# Fitting a nanobody to a DUF1488 domain

A surface that mixes aromatic rings, charged side chains and exposed backbone poses a double problem: a binder must cover the nonpolar patches while giving partners to the polar groups it takes out of water. Here that surface belongs to a DUF1488 domain-containing protein from Hyphomicrobiales, and the binder is a nanobody. All structures and outcomes below are predicted by computation, not measured.

Target sequence: MIIECFDGGIVRLTEPFDFRNFKLALHADANSETQGWKGITLLDDRDALVSIDLVPTLAGRPDDASWDRRYAEMVAKARQHGWIDAERQAIRAHIERAR

Starting nanobody: EVQLVESGGGLVQAGGSLRLSCAASGFTVSSYNMGWYRQAPGKQRVVVASIFSGGSTYYANSVKGRFTISRDNAKNTVYLQMNSLKPEDTAVYYCARLNPNSPFDVDSWGQGTQVTVSS

Computed backbone of the complex, before any changes:
Amino acid sequence: MIIECFDGGIVRLTEPFDFRNFKLALHADANSETQGWKGITLLDDRDALVSIDLVPTLAGRPDDASWDRRYAEMVAKARQHGWIDAERQAIRAHIERAR
Amino acid sequence: EVQLVESGGGLVQAGGSLRLSCAASGFTVSSYNMGWYRQAPGKQRVVVASIFSGGSTYYANSVKGRFTISRDNAKNTVYLQMNSLKPEDTAVYYCARLNPNSPFDVDSWGQGTQVTVSS
């Protein structure tokens, strides 16, 4: 699934049924220095933290009865592989800079 | 032709130190997320430490403050400095190249190096 970040603090979820991938997409009009995305922390040029509790609140979250359980399963597996920041309760995401 | 070659394992007394090395070839370590995993006898292989391509790190709670992951980009090598070793750190240690977009996928494993900590 992809956490899509736009100018004006706008965040959307795309590819919500892809539980094998997790990345953050910064669109070309987004500027982290002059705007913030609630529940998202940019660690450096390549990695960000995305709050676990943020993702289910995003536009693009499916109205599918099983989605919340499958998302929780994805988070549990990510934790086993060290992709969870336990202090911030956040998922590490690779940053892709869209044009 | 991706290769990961671990070295530096051995027998050490409790409270001692070891430094593991993972020499990589076929790719640039700074362009990937890299990790150290371990597998104790009868247990599943679990993550110990990771260094992400941007330089940030992760440590399992059982090793925080005792273990340090680092890399030397000029030597294309990842290290695990293990201090204050305990018998429960006894395991085969594996170097891993991680998939940058997937929290579940290891792209490549090393062959492993044995670490044995005597009481």

Numbering runs sequentially along each chain, following no antibody scheme. Each trial alters the template, meaning the best design so far.

## CDR2 and the tip of CDR3

Trial 1 puts arginine in place of Ser56 in CDR2 and scores below the template. The serine hydrogen-bonds to target Arg92, whereas the variant cannot be placed reliably. Losing that bond and bringing like charges together are plausible costs.

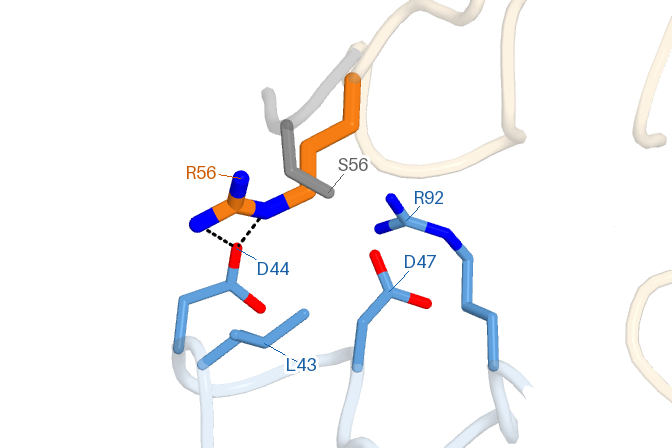
Arginine (orange) in place of Ser56 (gray), with target Leu43, Asp44, Asp47 and Arg92 in blue. Throughout, dashed lines are the polar contacts of just the one model drawn; only those that persist from model to model count as bonds in the text.

With arginine in place of Pro103 in CDR3, the modelled interaction gets weaker in trial 2. Proline rests against target Ala78 and Trp83. The variant's pose is uncertain, but a long, charged side chain probably suits this nonpolar patch less than a compact ring does.

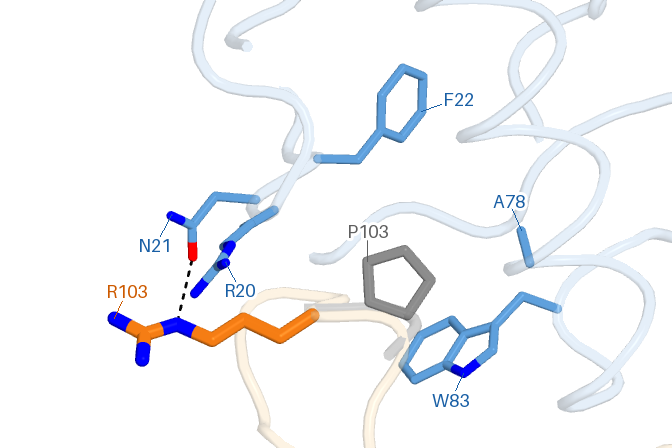
Arginine in place of Pro103, with target Phe22, Ala78 and Trp83.

In trial 3, valine in place of Phe104 improves the modelled interface and enters the template. Valine keeps phenylalanine's contacts with target Arg20, Met74 and Lys77, gives up Ala78, and hydrogen-bonds through its backbone to target His81. Binder Pro100, Asn101 and Pro103 gain contacts with target His94, Lys23 and Asn21, respectively, suggesting that a smaller side chain lets the loop settle.

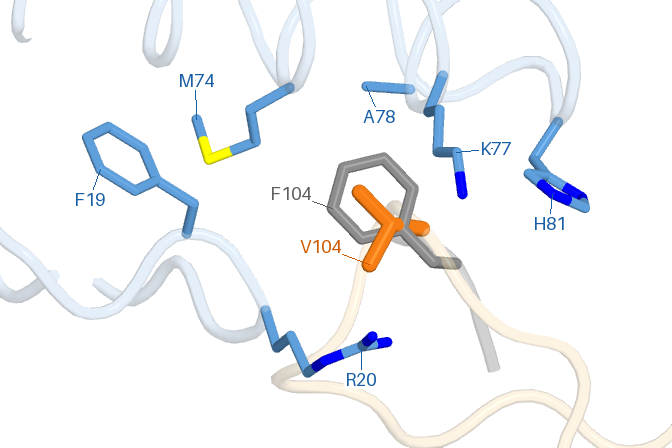
Valine in place of Phe104, with target Arg20, Met74, Lys77 and His81.

Phenylalanine in place of Ser102, trial 4, scores far below the template. Serine's hydrogen bond to the backbone of target Arg20 gives way to packing against target Arg20, Asn21, Phe22, Met74 and Ala78. The contacts just gained by the neighbouring loop residues disappear, so the ring apparently finds room at their expense.

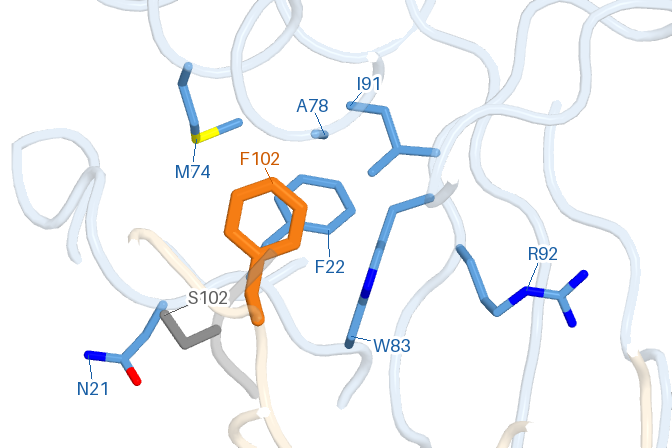
Phenylalanine in place of Ser102, with target Asn21, Phe22, Met74 and Ala78.

Trial 5 places lysine at Ser50 in CDR2, and the modelled interface deteriorates sharply. Serine only grazes target His81, and no dependable pose emerges with lysine. That faint contact does not explain the result, though space may be limited.

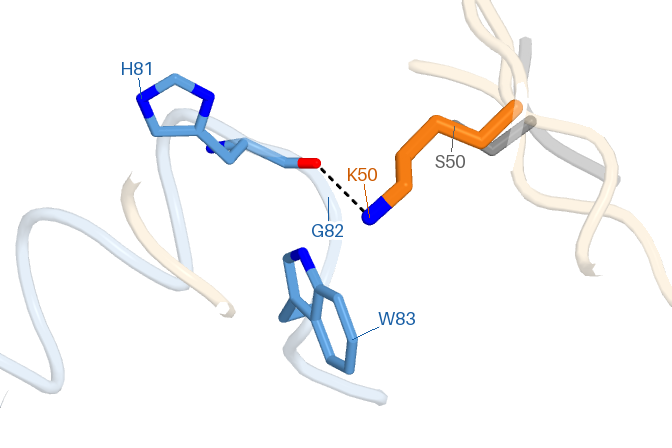
Lysine in place of Ser50, with target His81, Gly82 and Trp83.

Leucine in place of Ser102 makes the modelled interaction much weaker in trial 6. Leucine lies against target Arg20 and Asn21; binder Leu98 gains contact with target Trp83, while binder Pro103 loses target Ala78. Both leucine and phenylalanine add bulk and remove the hydroxyl, which suggests that this position needs a small partner for the target backbone.

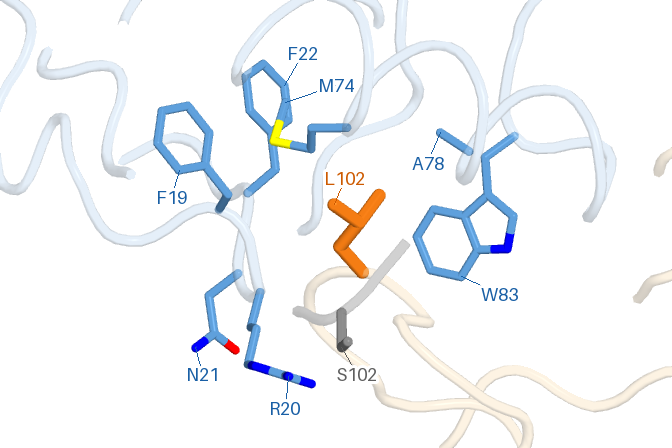
Leucine in place of Ser102, with target Arg20, Asn21 and Phe22.

## The CDR2 turn

Trial 7, glutamine in place of Phe52, scores far below the template. The phenyl ring packs against target Trp83 and Arg92, and both indole and guanidinium groups are natural partners for an aromatic face. The variant has no trustworthy pose, but a flexible amide presumably replaces that face poorly.

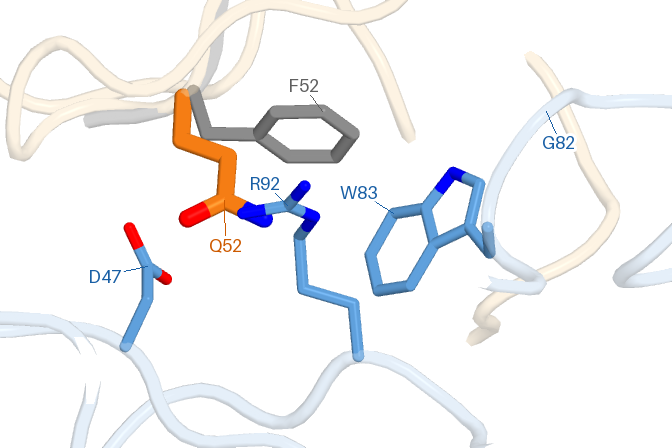
Glutamine in place of Phe52, overlaid on the template's pose, with target Trp83 and Arg92.

With glutamate in place of Gly54 in trial 8, the modelled interface deteriorates greatly. Glycine's backbone hydrogen-bonds to target Asp47; where the variant sits is unresolved. Repulsion from that aspartate, or strain in a turn suited to glycine, could be responsible.

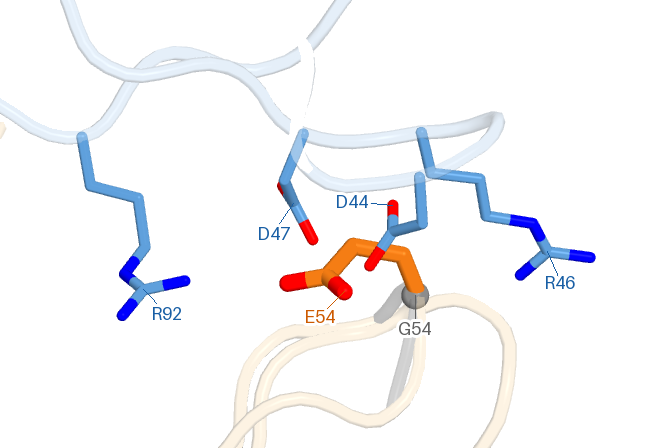
Glutamate in place of Gly54, overlaid on the template's pose, with target Asp44, Arg46 and Asp47.

## CDR3 along the strand and helix

Trial 9 combines aspartate in place of Asn101 with glutamate in place of Asp105, and the modelled interaction gets stronger. Both are carried forward. Position 101 keeps its backbone-to-backbone hydrogen bond with target Phe22 but stops packing against target Lys23, and position 105 keeps its salt bridge to target Arg20. These contacts do not explain the gain, and neither substitution can be credited alone.

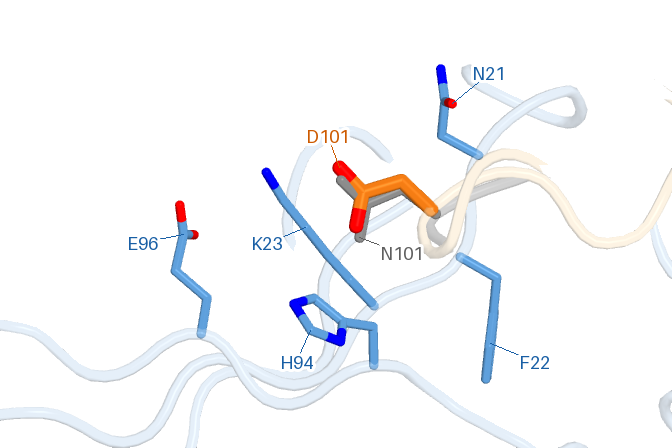
Aspartate in place of Asn101, with target Asn21, Phe22 and Lys23.

Phenylalanine in place of Pro103 and tryptophan in place of Val104 together score far below the template in trial 10. Phenylalanine trades target Asn21 for Met74 and Lys77 and adds a backbone hydrogen bond to target Trp83. Tryptophan adds packing against target Phe19 and His81 but loses valine's backbone bond to the latter. Binder Pro100 also leaves target His94. The larger rings may displace the loop, though their effects cannot be separated.

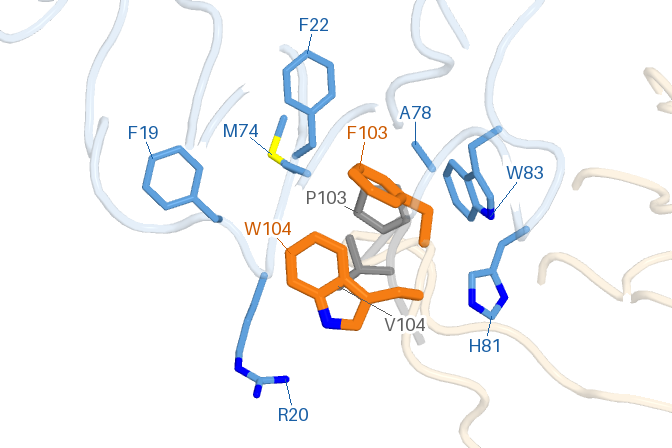
Phenylalanine and tryptophan in place of Pro103 and Val104, with target Phe19, Met74, His81 and Trp83.

In trial 11, isoleucine in place of Val106 leaves the modelled interaction much weaker. Valine scarcely reaches target His81. Isoleucine packs against it, but the backbone hydrogen bond from binder Val104 to that histidine is lost. Even one extra carbon may be enough to disturb a neighbour's polar contact.

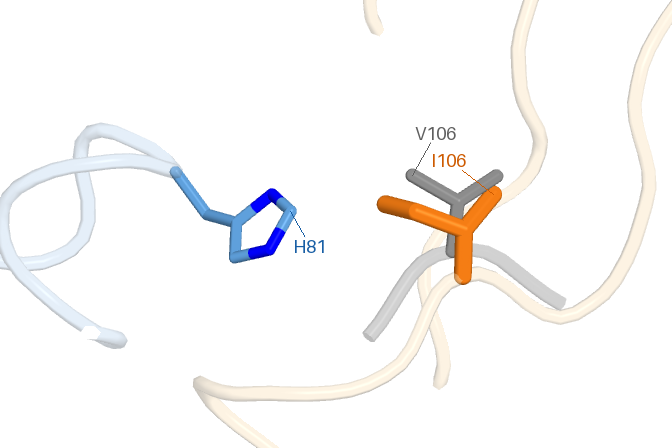
Isoleucine in place of Val106, with target His81.

Trial 12 pairs tryptophan in place of Leu98 with leucine in place of Pro103, and the modelled interface deteriorates. Position 98 still touches target Trp83. The new leucine reaches target Met74 and Ile91 and forms a backbone hydrogen bond with target Arg20, but binder Ser102 and Val104 lose their bonds to target Arg20 and His81. Proline's rigidity may help align these neighbours, although either substitution could contribute.

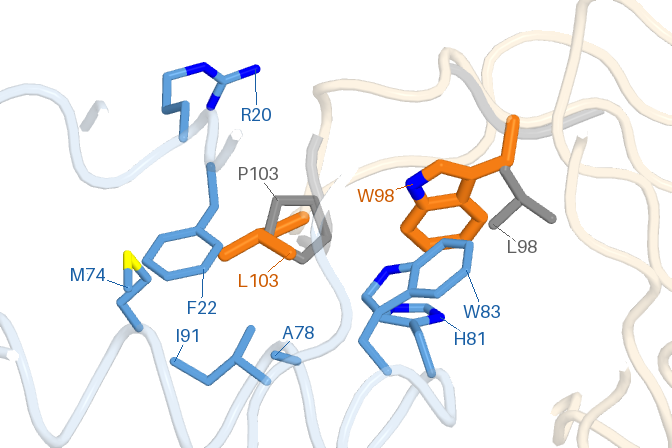
Tryptophan and leucine in place of Leu98 and Pro103, with target Arg20, Met74, Trp83 and Ile91.

## CDR2 beside the target's strands

Threonine in place of Ser53 scores above the template in trial 13 and is retained. Serine only brushes target Arg46, Asp47 and His94, whereas threonine hydrogen-bonds to the latter two. Its branching methyl group may help orient the hydroxyl.

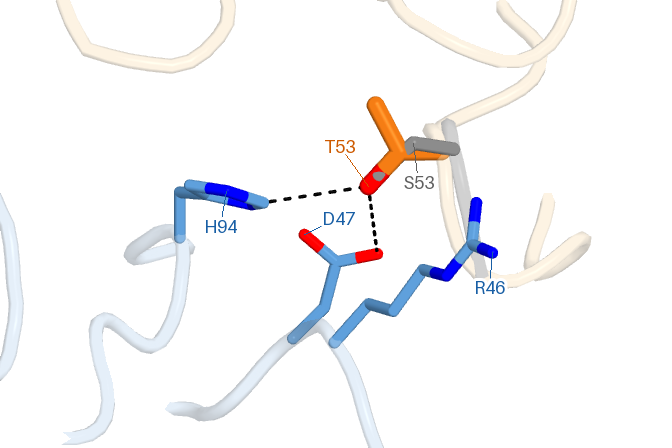
Threonine in place of Ser53, with target Arg46, Asp47 and His94.

Isoleucine in place of Ser56 scores far below the template in trial 14. It touches target Leu43 but cannot make serine's hydrogen bond to target Arg92. Binder Gly54 also loses its bond to target Asp47, and binder Pro100 its contact with target His94. Together with the arginine result, this suggests a preference for a small hydrogen-bond acceptor.

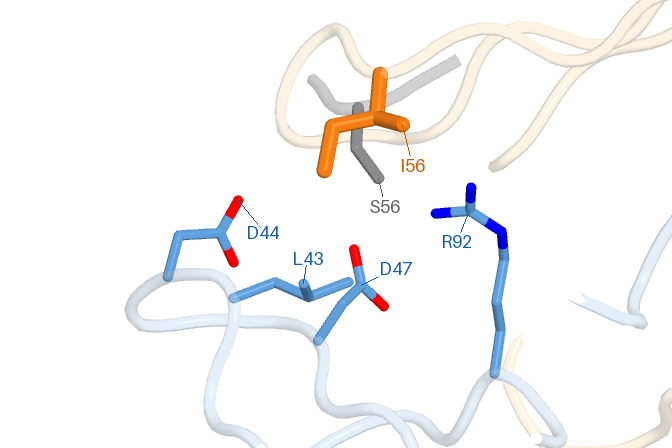
Isoleucine in place of Ser56, with target Leu43, Asp47 and Arg92.

## CDR1 and its neighbouring loops

Trial 15 puts proline in place of Asn33 in CDR1; the modelled interface improves, and proline joins the template. Asparagine hardly meets target Trp83, while proline packs against it. This nonpolar contact may outweigh the accompanying losses: binder Gly54's bond to target Asp47, and the packing of binder Pro103 and Val104 against target Asn21 and Met74, respectively.

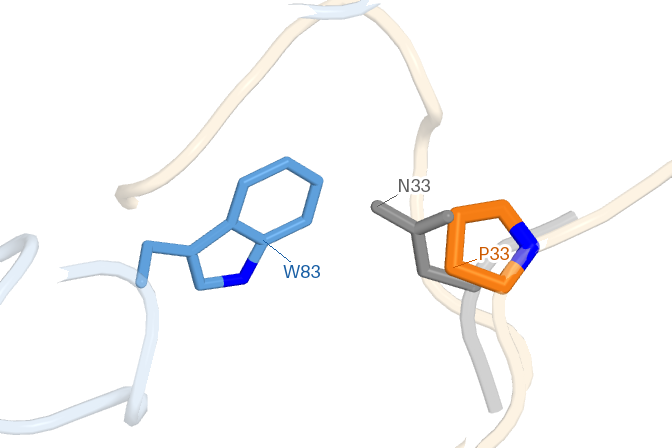
Proline in place of Asn33, with target Trp83.

With serine in place of Thr53 and phenylalanine in place of Val104, the modelled interaction gets weaker in trial 16. In this template threonine packs against target Arg46, which serine merely skims. Phenylalanine adds packing against target Met74 and His81 but loses the backbone bond to His81, while binder Pro103 gains one to target Trp83. The outcome agrees with the earlier single substitutions at both positions, without showing which matters more.

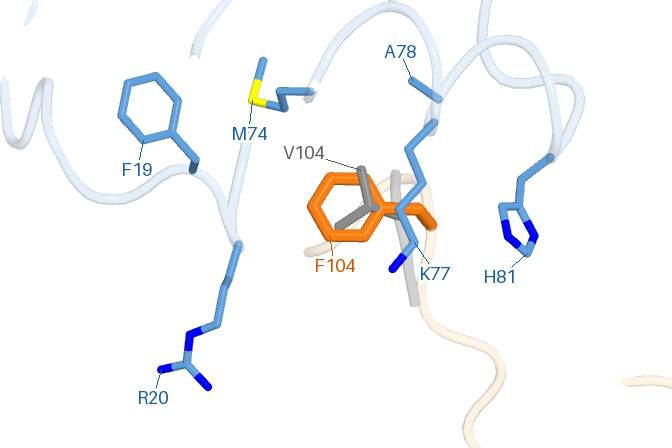
Phenylalanine in place of Val104, with target Arg20, Met74, Lys77 and His81.

## The assembled interface

The best design comes from trial 15 and carries Pro33, Thr53, Asp101, Val104 and Glu105. It scores far above the start, and its interface is predicted with confidence.

Final nanobody: EVQLVESGGGLVQAGGSLRLSCAASGFTVSSYPMGWYRQAPGKQRVVVASIFTGGSTYYANSVKGRFTISRDNAKNTVYLQMNSLKPEDTAVYYCARLNPDSPVEVDSWGQGTQVTVSS

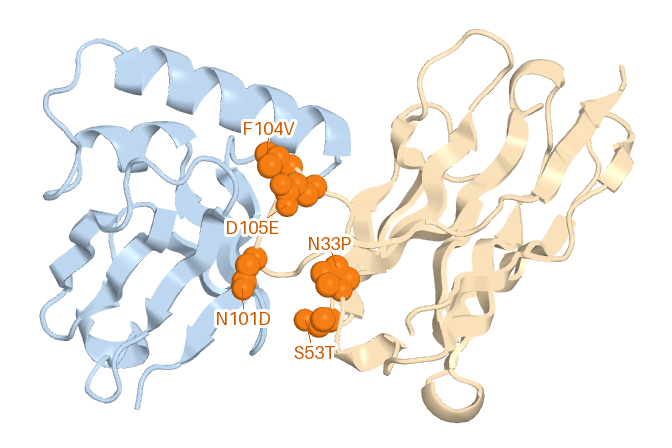
The final complex, with the target pale blue, the binder pale orange and side chains that differ from the start as orange spheres.

The predictions favor a binder that surrounds target Trp83 with nonpolar side chains: aromatic Phe52, Leu98, and prolines at 33 and 103. In CDR3 they favor a backbone at 101 paired with target Phe22, a small hydroxyl at 102 and an acid at 105 for target Arg20, and compact valine at 104 with its backbone bonded to target His81. In CDR2 they favor threonine at 53 and serine at 56, the partner of target Arg92. Binder Tyr37 and Val47 also meet target His81, and binder Tyr58 meets target Gly82, though these positions remain untested.

The predictions disfavor long, charged side chains at binder positions 50, 54, 56 and 103, glutamine at 52, and added bulk at 56, 102, 104 or 106. On this target, extra packing tends to score poorly when it costs the hydrogen bonds made by binder positions 56, 102 and 104.